Designing a nanobody against a DUF2442 domain-containing protein

The target was a DUF2442 domain-containing protein from Bacillota: MEGRPITKVEPMENGMLQVTFDTGNFVTVDMKPRFTGFRFGALQHSDIWNSADTDGSFVHWYKSGCPAPVAELAYDEIMKMTLGKSY

The starting nanobody, numbered sequentially rather than by an antibody scheme, was: QVQLVESGGGLVQAEGSLRLSCLVSGDLFSNFGMGWYRQAPGKQREFVARITSNGATNYADSVRGRFTISKDNSKKTLYLQMGSLQPEDTAVYYCRLYTPDGYWGQGTQVTVSS

All structures here were predicted, and every judgment of binding was computed from them rather than measured.

The first trial made the replacement S53Q in CDR2. The starting binder could not be placed reliably on the target, so its Ser53 had no assignable contacts. S53Q pushed predicted binding upward and became the baseline. Gln53 hydrogen-bonded to the backbone of target Thr7 and Val9 and lay against Lys8, while its own backbone bonded to target Asp53. The longer amide side chain probably anchored the loop by reaching a strand that serine could not.

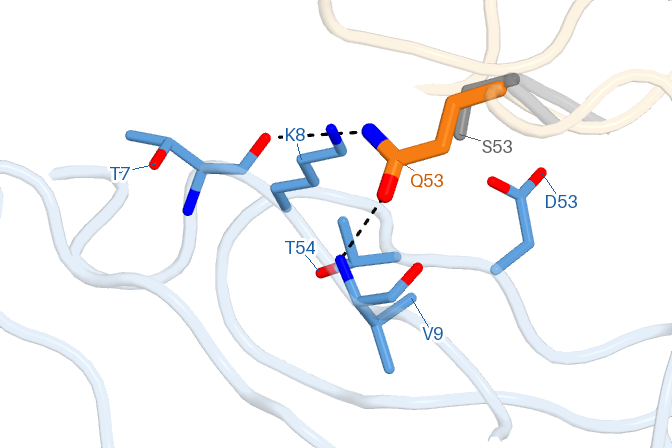
S53Q, with the old side chain gray, the new one orange, and target Thr7, Lys8, Val9 and Asp53 blue. Dashes in these pictures mark polar contacts in a single prediction; a bond that most other predictions lack is treated as absent in the text.

Next, Q53R exchanged that glutamine, with its bonds to the target strand, for arginine. Under this replacement, predicted binding was far worse, and Gln53 stayed. The binder no longer had a dependable placement. Arginine cannot accept hydrogen bonds through its side chain as an amide does, and its charge may have been unwelcome beside target Lys8.

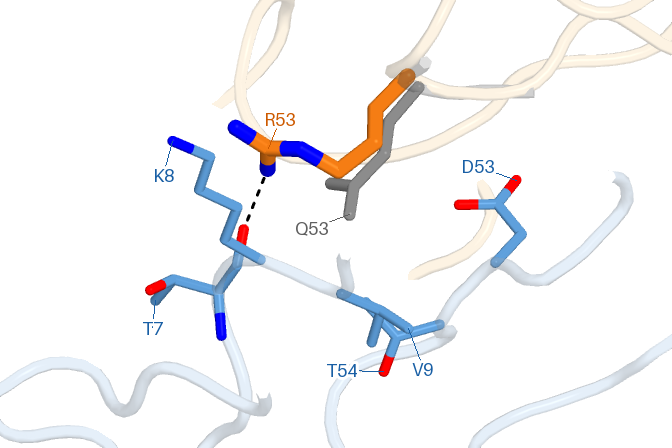
Q53R beside target Thr7, Lys8, Val9 and Asp53.

R50F replaced a CDR2 arginine that rested on target Tyr62 and hydrogen-bonded to the backbone of Pro67. So changed, the binder was predicted to bind far less readily, and the baseline stood. No convincing arrangement of the complex emerged. Perhaps a rigid ring could not fit where the flexible arginine had threaded through.

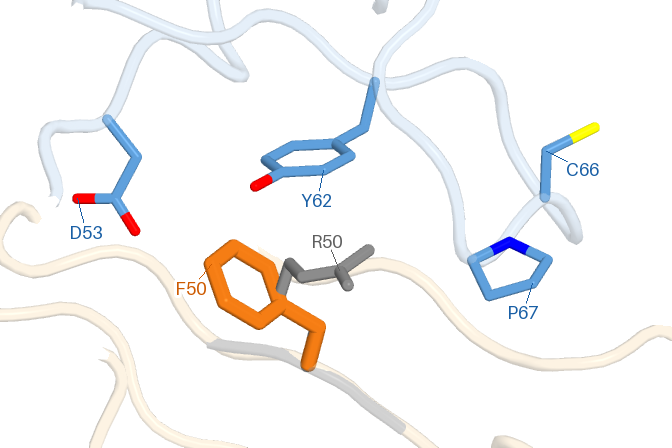
R50F laid onto the earlier design's pose, with target Asp53, Tyr62, Cys66 and Pro67.

The binder was then altered by N54Y, at a CDR2 asparagine bonded to the backbone of target Val9. Its modelled grip loosened, and Asn54 was retained. The variant could not be positioned with confidence, plausibly because tyrosine was too long to reproduce the short amide's bond to the strand.

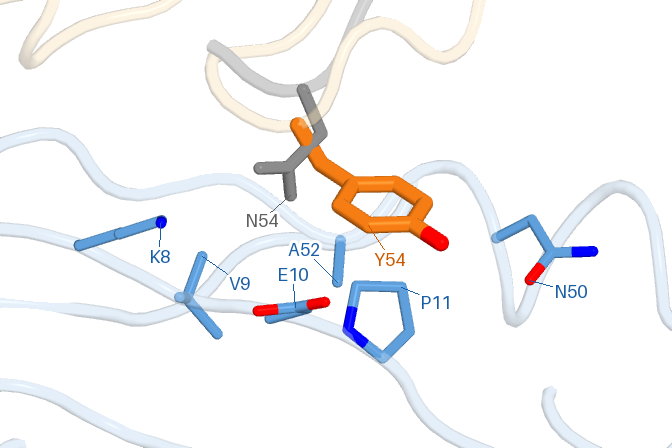
N54Y near target Lys8, Val9, Glu10 and Pro11.

G33S added a side chain in CDR1, where glycine only grazed target Asp53. Grafting it onto the baseline greatly weakened the predicted grip, so it was dropped. There was no reliable complex to inspect, but the site may have lacked room for serine, or the loop may have needed glycine's backbone freedom.

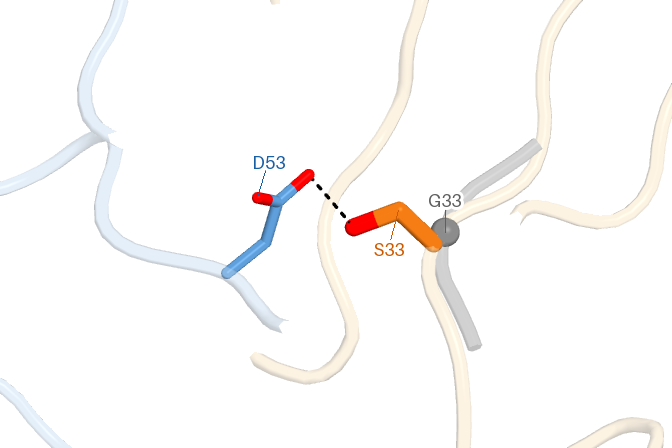
G33S next to target Asp53.

Then came A56Y, at a CDR2 alanine that just brushed target Asn50 and Ser51. It helped predicted binding and joined the baseline. Tyr56 settled against target Ser51, suggesting that a larger side chain covered a helical patch that alanine had scarcely reached.

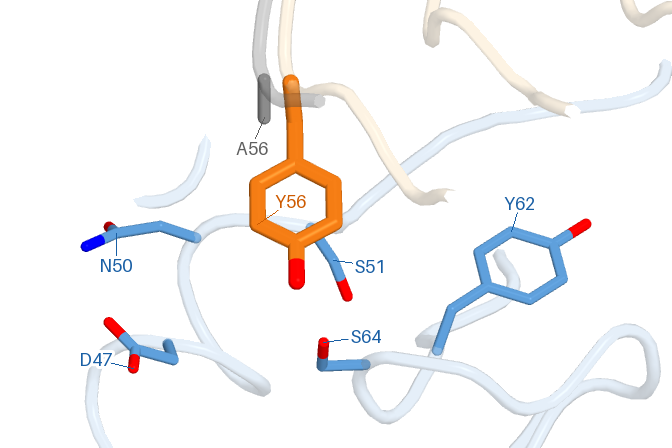
A56Y with target Asp47, Asn50, Ser51 and Tyr62.

In CDR3, P100R replaced a proline lying against target Arg4 and Asp55. This moved computed binding upward and was carried forward. Arg100 leaned on target Asp55 and Phe58, and engaged Asp55 through both a salt bridge and a backbone-to-backbone hydrogen bond. Proline has no backbone NH to donate, so the gain may have come from the main chain as well as the charge.

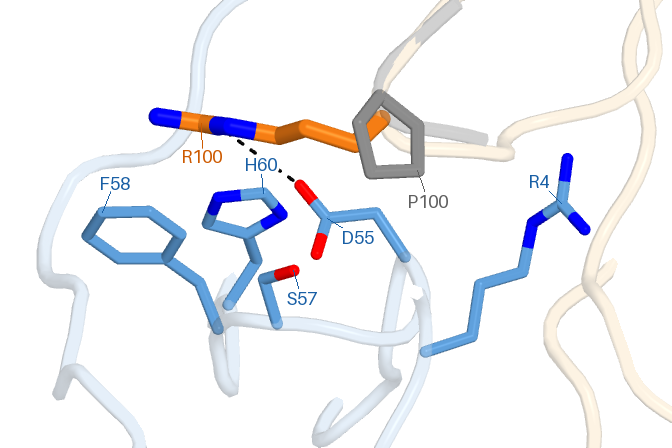
P100R among target Arg4, Asp55 and Phe58.

T52G removed the CDR2 side chain that sat against target Asp53. With glycine there, predicted binding was essentially unaffected, and the baseline kept threonine. Gly52 made only glancing contact with that aspartate, and binder Asn58 lost its bond to the backbone of target Lys63. Neither interaction appeared indispensable.

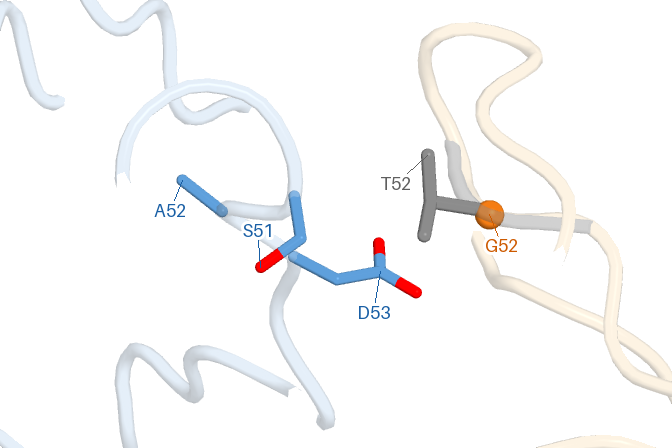
T52G beside target Ser51, Ala52 and Asp53.

N58Y changed a CDR2 asparagine that hydrogen-bonded to the backbone of target Lys63, Gly65 and Cys66 and touched Ser64. Carrying it, the binder was expected to bind less readily, and it was set aside. Tyr58 contacted target Ser51, Tyr62, Lys63 and Ser64 but made none of those bonds. Broader packing apparently did not repay their loss.

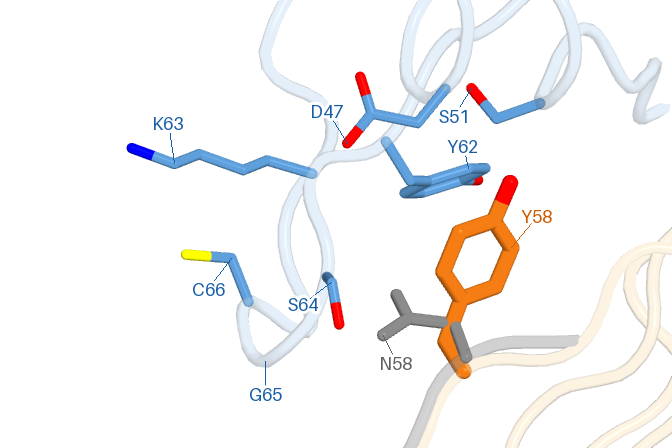
N58Y with target Ser51 and the loop from Tyr62 to Cys66.

Y56F took the hydroxyl from binder Tyr56, which in the current baseline bonded to the backbone of target Asp47 and lay across Asp47, Asn50 and Ser51. The predicted grip remained much as it was, and tyrosine stayed. Phe56 preserved the packing without the hydrogen bond, while binder Asn58 lost its bond to target Cys66. Covering the helix seemed to matter more than the hydroxyl.

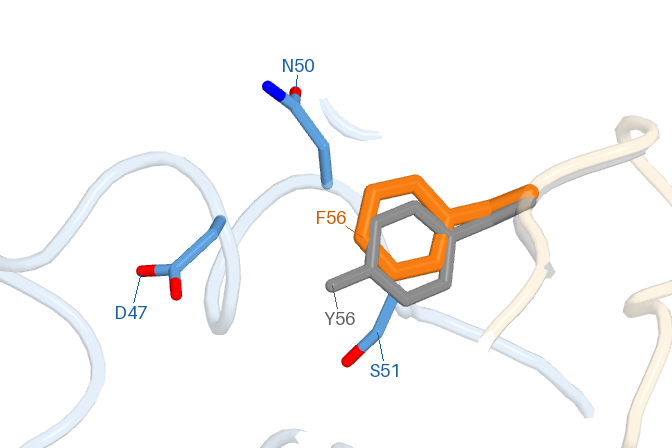
Y56F against target Asp47, Asn50 and Ser51.

T99W enlarged a CDR3 residue that lightly touched target Arg4 and Asp55. Adding it to the baseline left the modelled grip about unchanged, and it was not adopted. Trp99 met target Gly56, but binder Phe32 lost its packing against target Arg4 and Gly56, as did binder Arg100 against Asp55. The indole seemed merely to trade contacts with its neighbours.

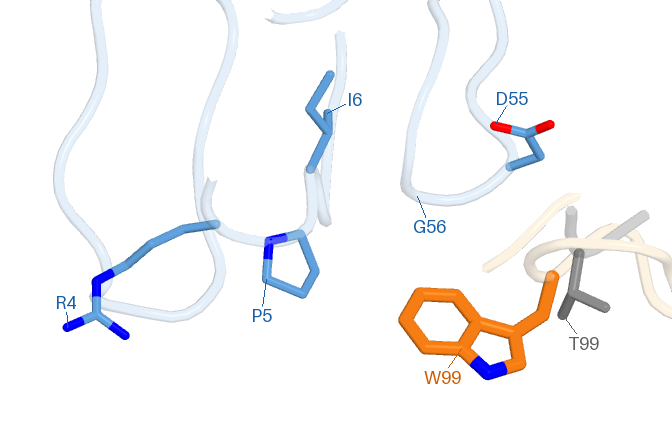
T99W near target Arg4, Asp55 and Gly56.

The next trial, N58A, returned to the binder asparagine bonded along the backbone of target Lys63, Gly65 and Cys66. It hurt predicted binding, and Asn58 was kept. Ala58 managed only a faint contact with target Ser64. Since both a larger and a smaller residue had fallen short, the amide's hydrogen bonding was the likely requirement.

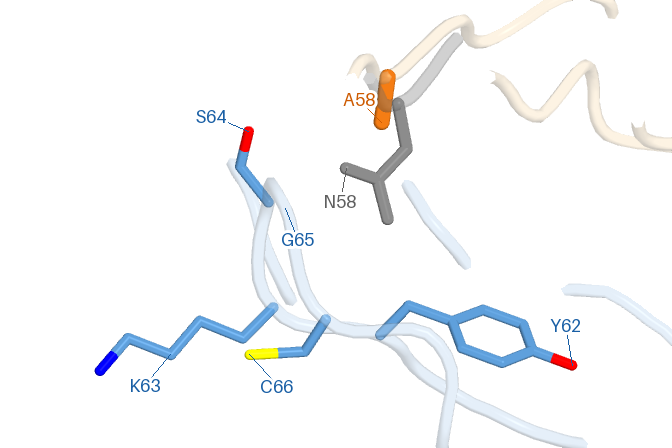
N58A beside target Lys63, Ser64, Gly65 and Cys66.

R100K replaced the binder arginine that paired with target Asp55 and rested on Phe58. Basically, it moved predicted binding nowhere, and arginine remained. Lys100 kept the main-chain bond to target Asp55 but gave up the salt bridge, instead contacting target Gly3 and Arg4 and bonding to the Gly3 backbone. Binder Asp101 also gained a salt bridge with target Arg4. The shared main-chain bond may have been what counted, although the new contacts could have compensated.

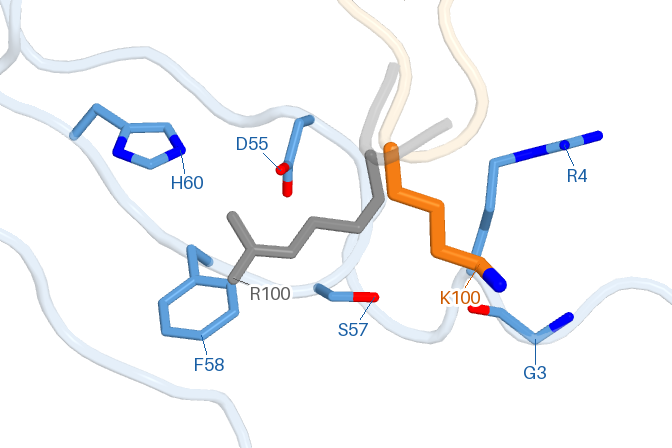
R100K among target Gly3, Arg4, Asp55 and Phe58.

R50S shortened the binder arginine that lay on target Tyr62 and, at this stage, bonded to the backbone of Cys66 and Pro67. Under R50S, computed binding was about the same, and the baseline was unchanged. Ser50 had no persistent contact with the target. Arginine's contacts thus looked dispensable, which pointed to the ring itself as the earlier trouble with phenylalanine.

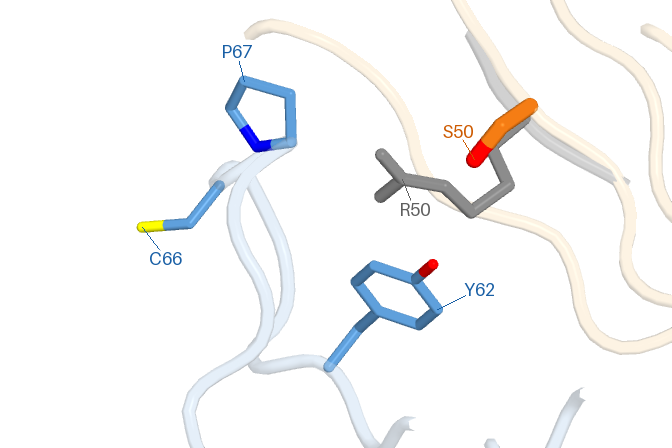
R50S with target Tyr62, Cys66 and Pro67.

T52D put a carboxylate where binder Thr52 pressed against target Asp53. The resulting binder was predicted to bind far less readily and was discarded. It found no well-defined position on the target. Glycine had been tolerated here, so repulsion between neighbouring aspartates was a likelier cause than the loss of threonine.

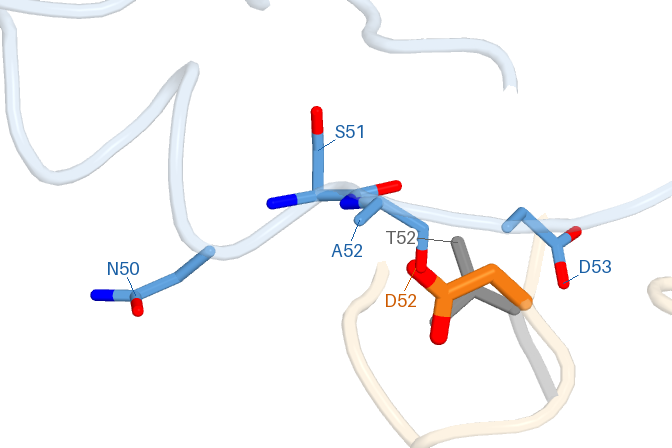
T52D laid onto the earlier design's pose, with target Asn50, Ser51, Ala52 and Asp53.

Q53R was tried again, now in a binder carrying Tyr56 and Arg100, whose Gln53 still bonded to target Thr7 and Val9. The predicted grip was loosened, and glutamine stayed. This time the complex held together. Arg53 kept the backbone bond to target Asp53, and binder Gly33 gained one to the same residue, but the bonds to the strand were gone and the arginine's charge sat close to target Lys8. Both changes probably contributed.

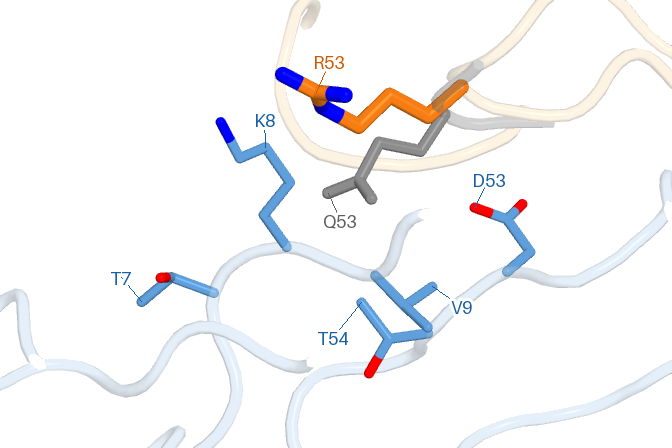
Q53R with target Thr7, Lys8, Val9 and Asp53.

Y98N replaced a CDR3 tyrosine that only skimmed target Asp53, Thr54 and Asp55. Grafted onto the baseline, it improved the predicted grip and was kept. Asn98 made just marginal contact with target Thr54 and Asp55, while binder Phe32 and Asn58 lost their packing against target Thr54 and Ser64, respectively. The contacts did not explain the gain.

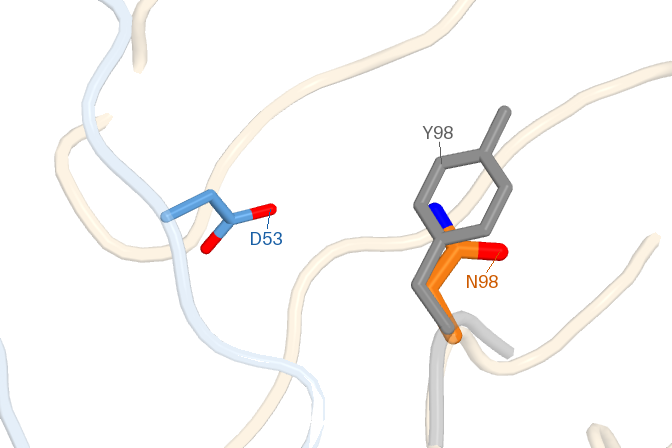
Y98N near target Asp53.

Y56Q followed, at the binder tyrosine then resting on target Asn50 and Ser51. It made no real difference to predicted binding, and Tyr56 was retained. Gln56 covered the same residues and hydrogen-bonded to the backbone of target Asp47 and Ser51, and binder Phe32 regained contact with target Thr54. Reaching the helix apparently did not require an aromatic ring.

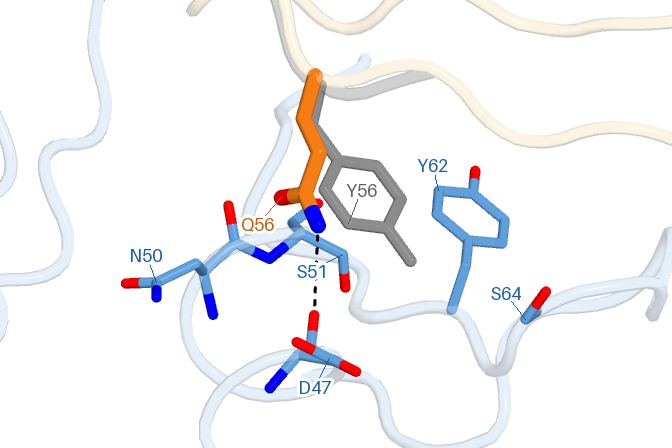
Y56Q against target Asp47, Asn50 and Ser51.

R50W put tryptophan in place of the binder arginine that touched target Tyr62 and bonded to the Pro67 backbone. It pushed predicted binding sharply downward and was rejected. Trp50 still met target Tyr62 but lost the hydrogen bond, while binder Asn58 regained contact with target Ser64. Serine had shed that bond harmlessly, so aromatic bulk was again the more plausible culprit.

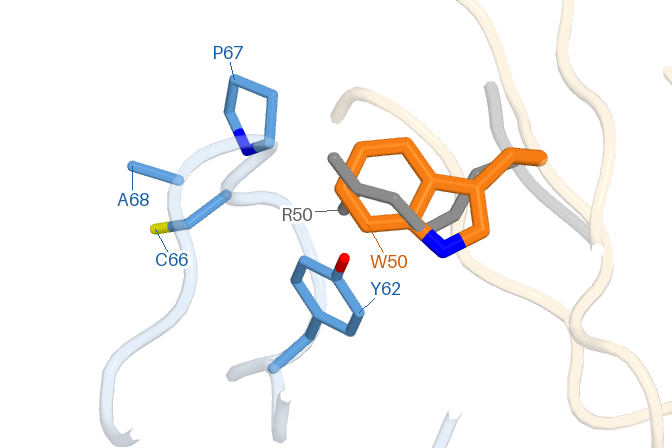
R50W beside target Tyr62, Cys66, Pro67 and Ala68.

The best design carried S53Q+A56Y+Y98N+P100R, had a confidently modelled interface and was predicted to bind far better than the start. Its sequence was: QVQLVESGGGLVQAEGSLRLSCLVSGDLFSNFGMGWYRQAPGKQREFVARITQNGYTNYADSVRGRFTISKDNSKKTLYLQMGSLQPEDTAVYYCRLNTRDGYWGQGTQVTVSS

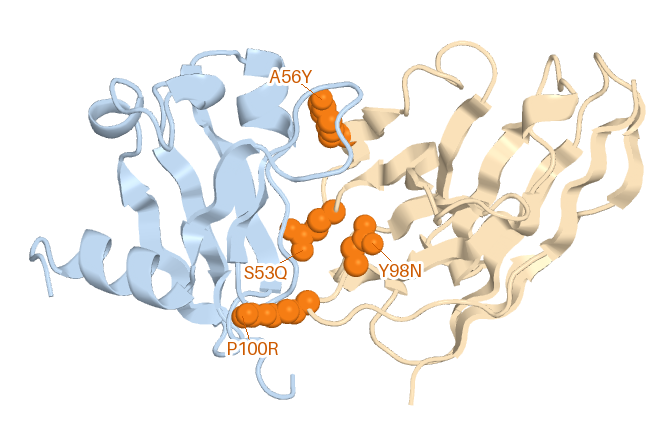
The whole final complex, with the target pale blue, the binder pale orange and the side chains that differ from the start as orange spheres.

Taken together, the predictions favored a binder whose CDR2 hydrogen-bonded to the target's exposed backbone. Amide side chains suited this job, with binder Gln53 and Asn54 on the target strand from Thr7 to Val9, and binder Asn58 on the target loop at Gly65 and Cys66. Binder position 56 did best with a side chain long enough to cover target Asn50 and Ser51, and tyrosine, phenylalanine and glutamine served about equally.

In CDR3, the predictions favored arginine or lysine at position 100, each with a main-chain bond to target Asp55, and asparagine over tyrosine at 98 for reasons that remained unclear. Around these positions, binder Phe32, Thr99 and Tyr103 met target Arg4, while binder Phe47, Tyr59 and Arg64 engaged target Pro67, Gly65 and Ser64, respectively. Of that group only Thr99 was varied, so the needs of the others were untested.

The models accepted small residues at binder positions 50 and 52, but disfavored aromatic rings at 50, 54 and 58, alanine at 58 and serine in place of Gly33. They also argued against bringing like charges together, as with aspartate at binder position 52 beside target Asp53, or arginine at binder position 53 beside target Lys8.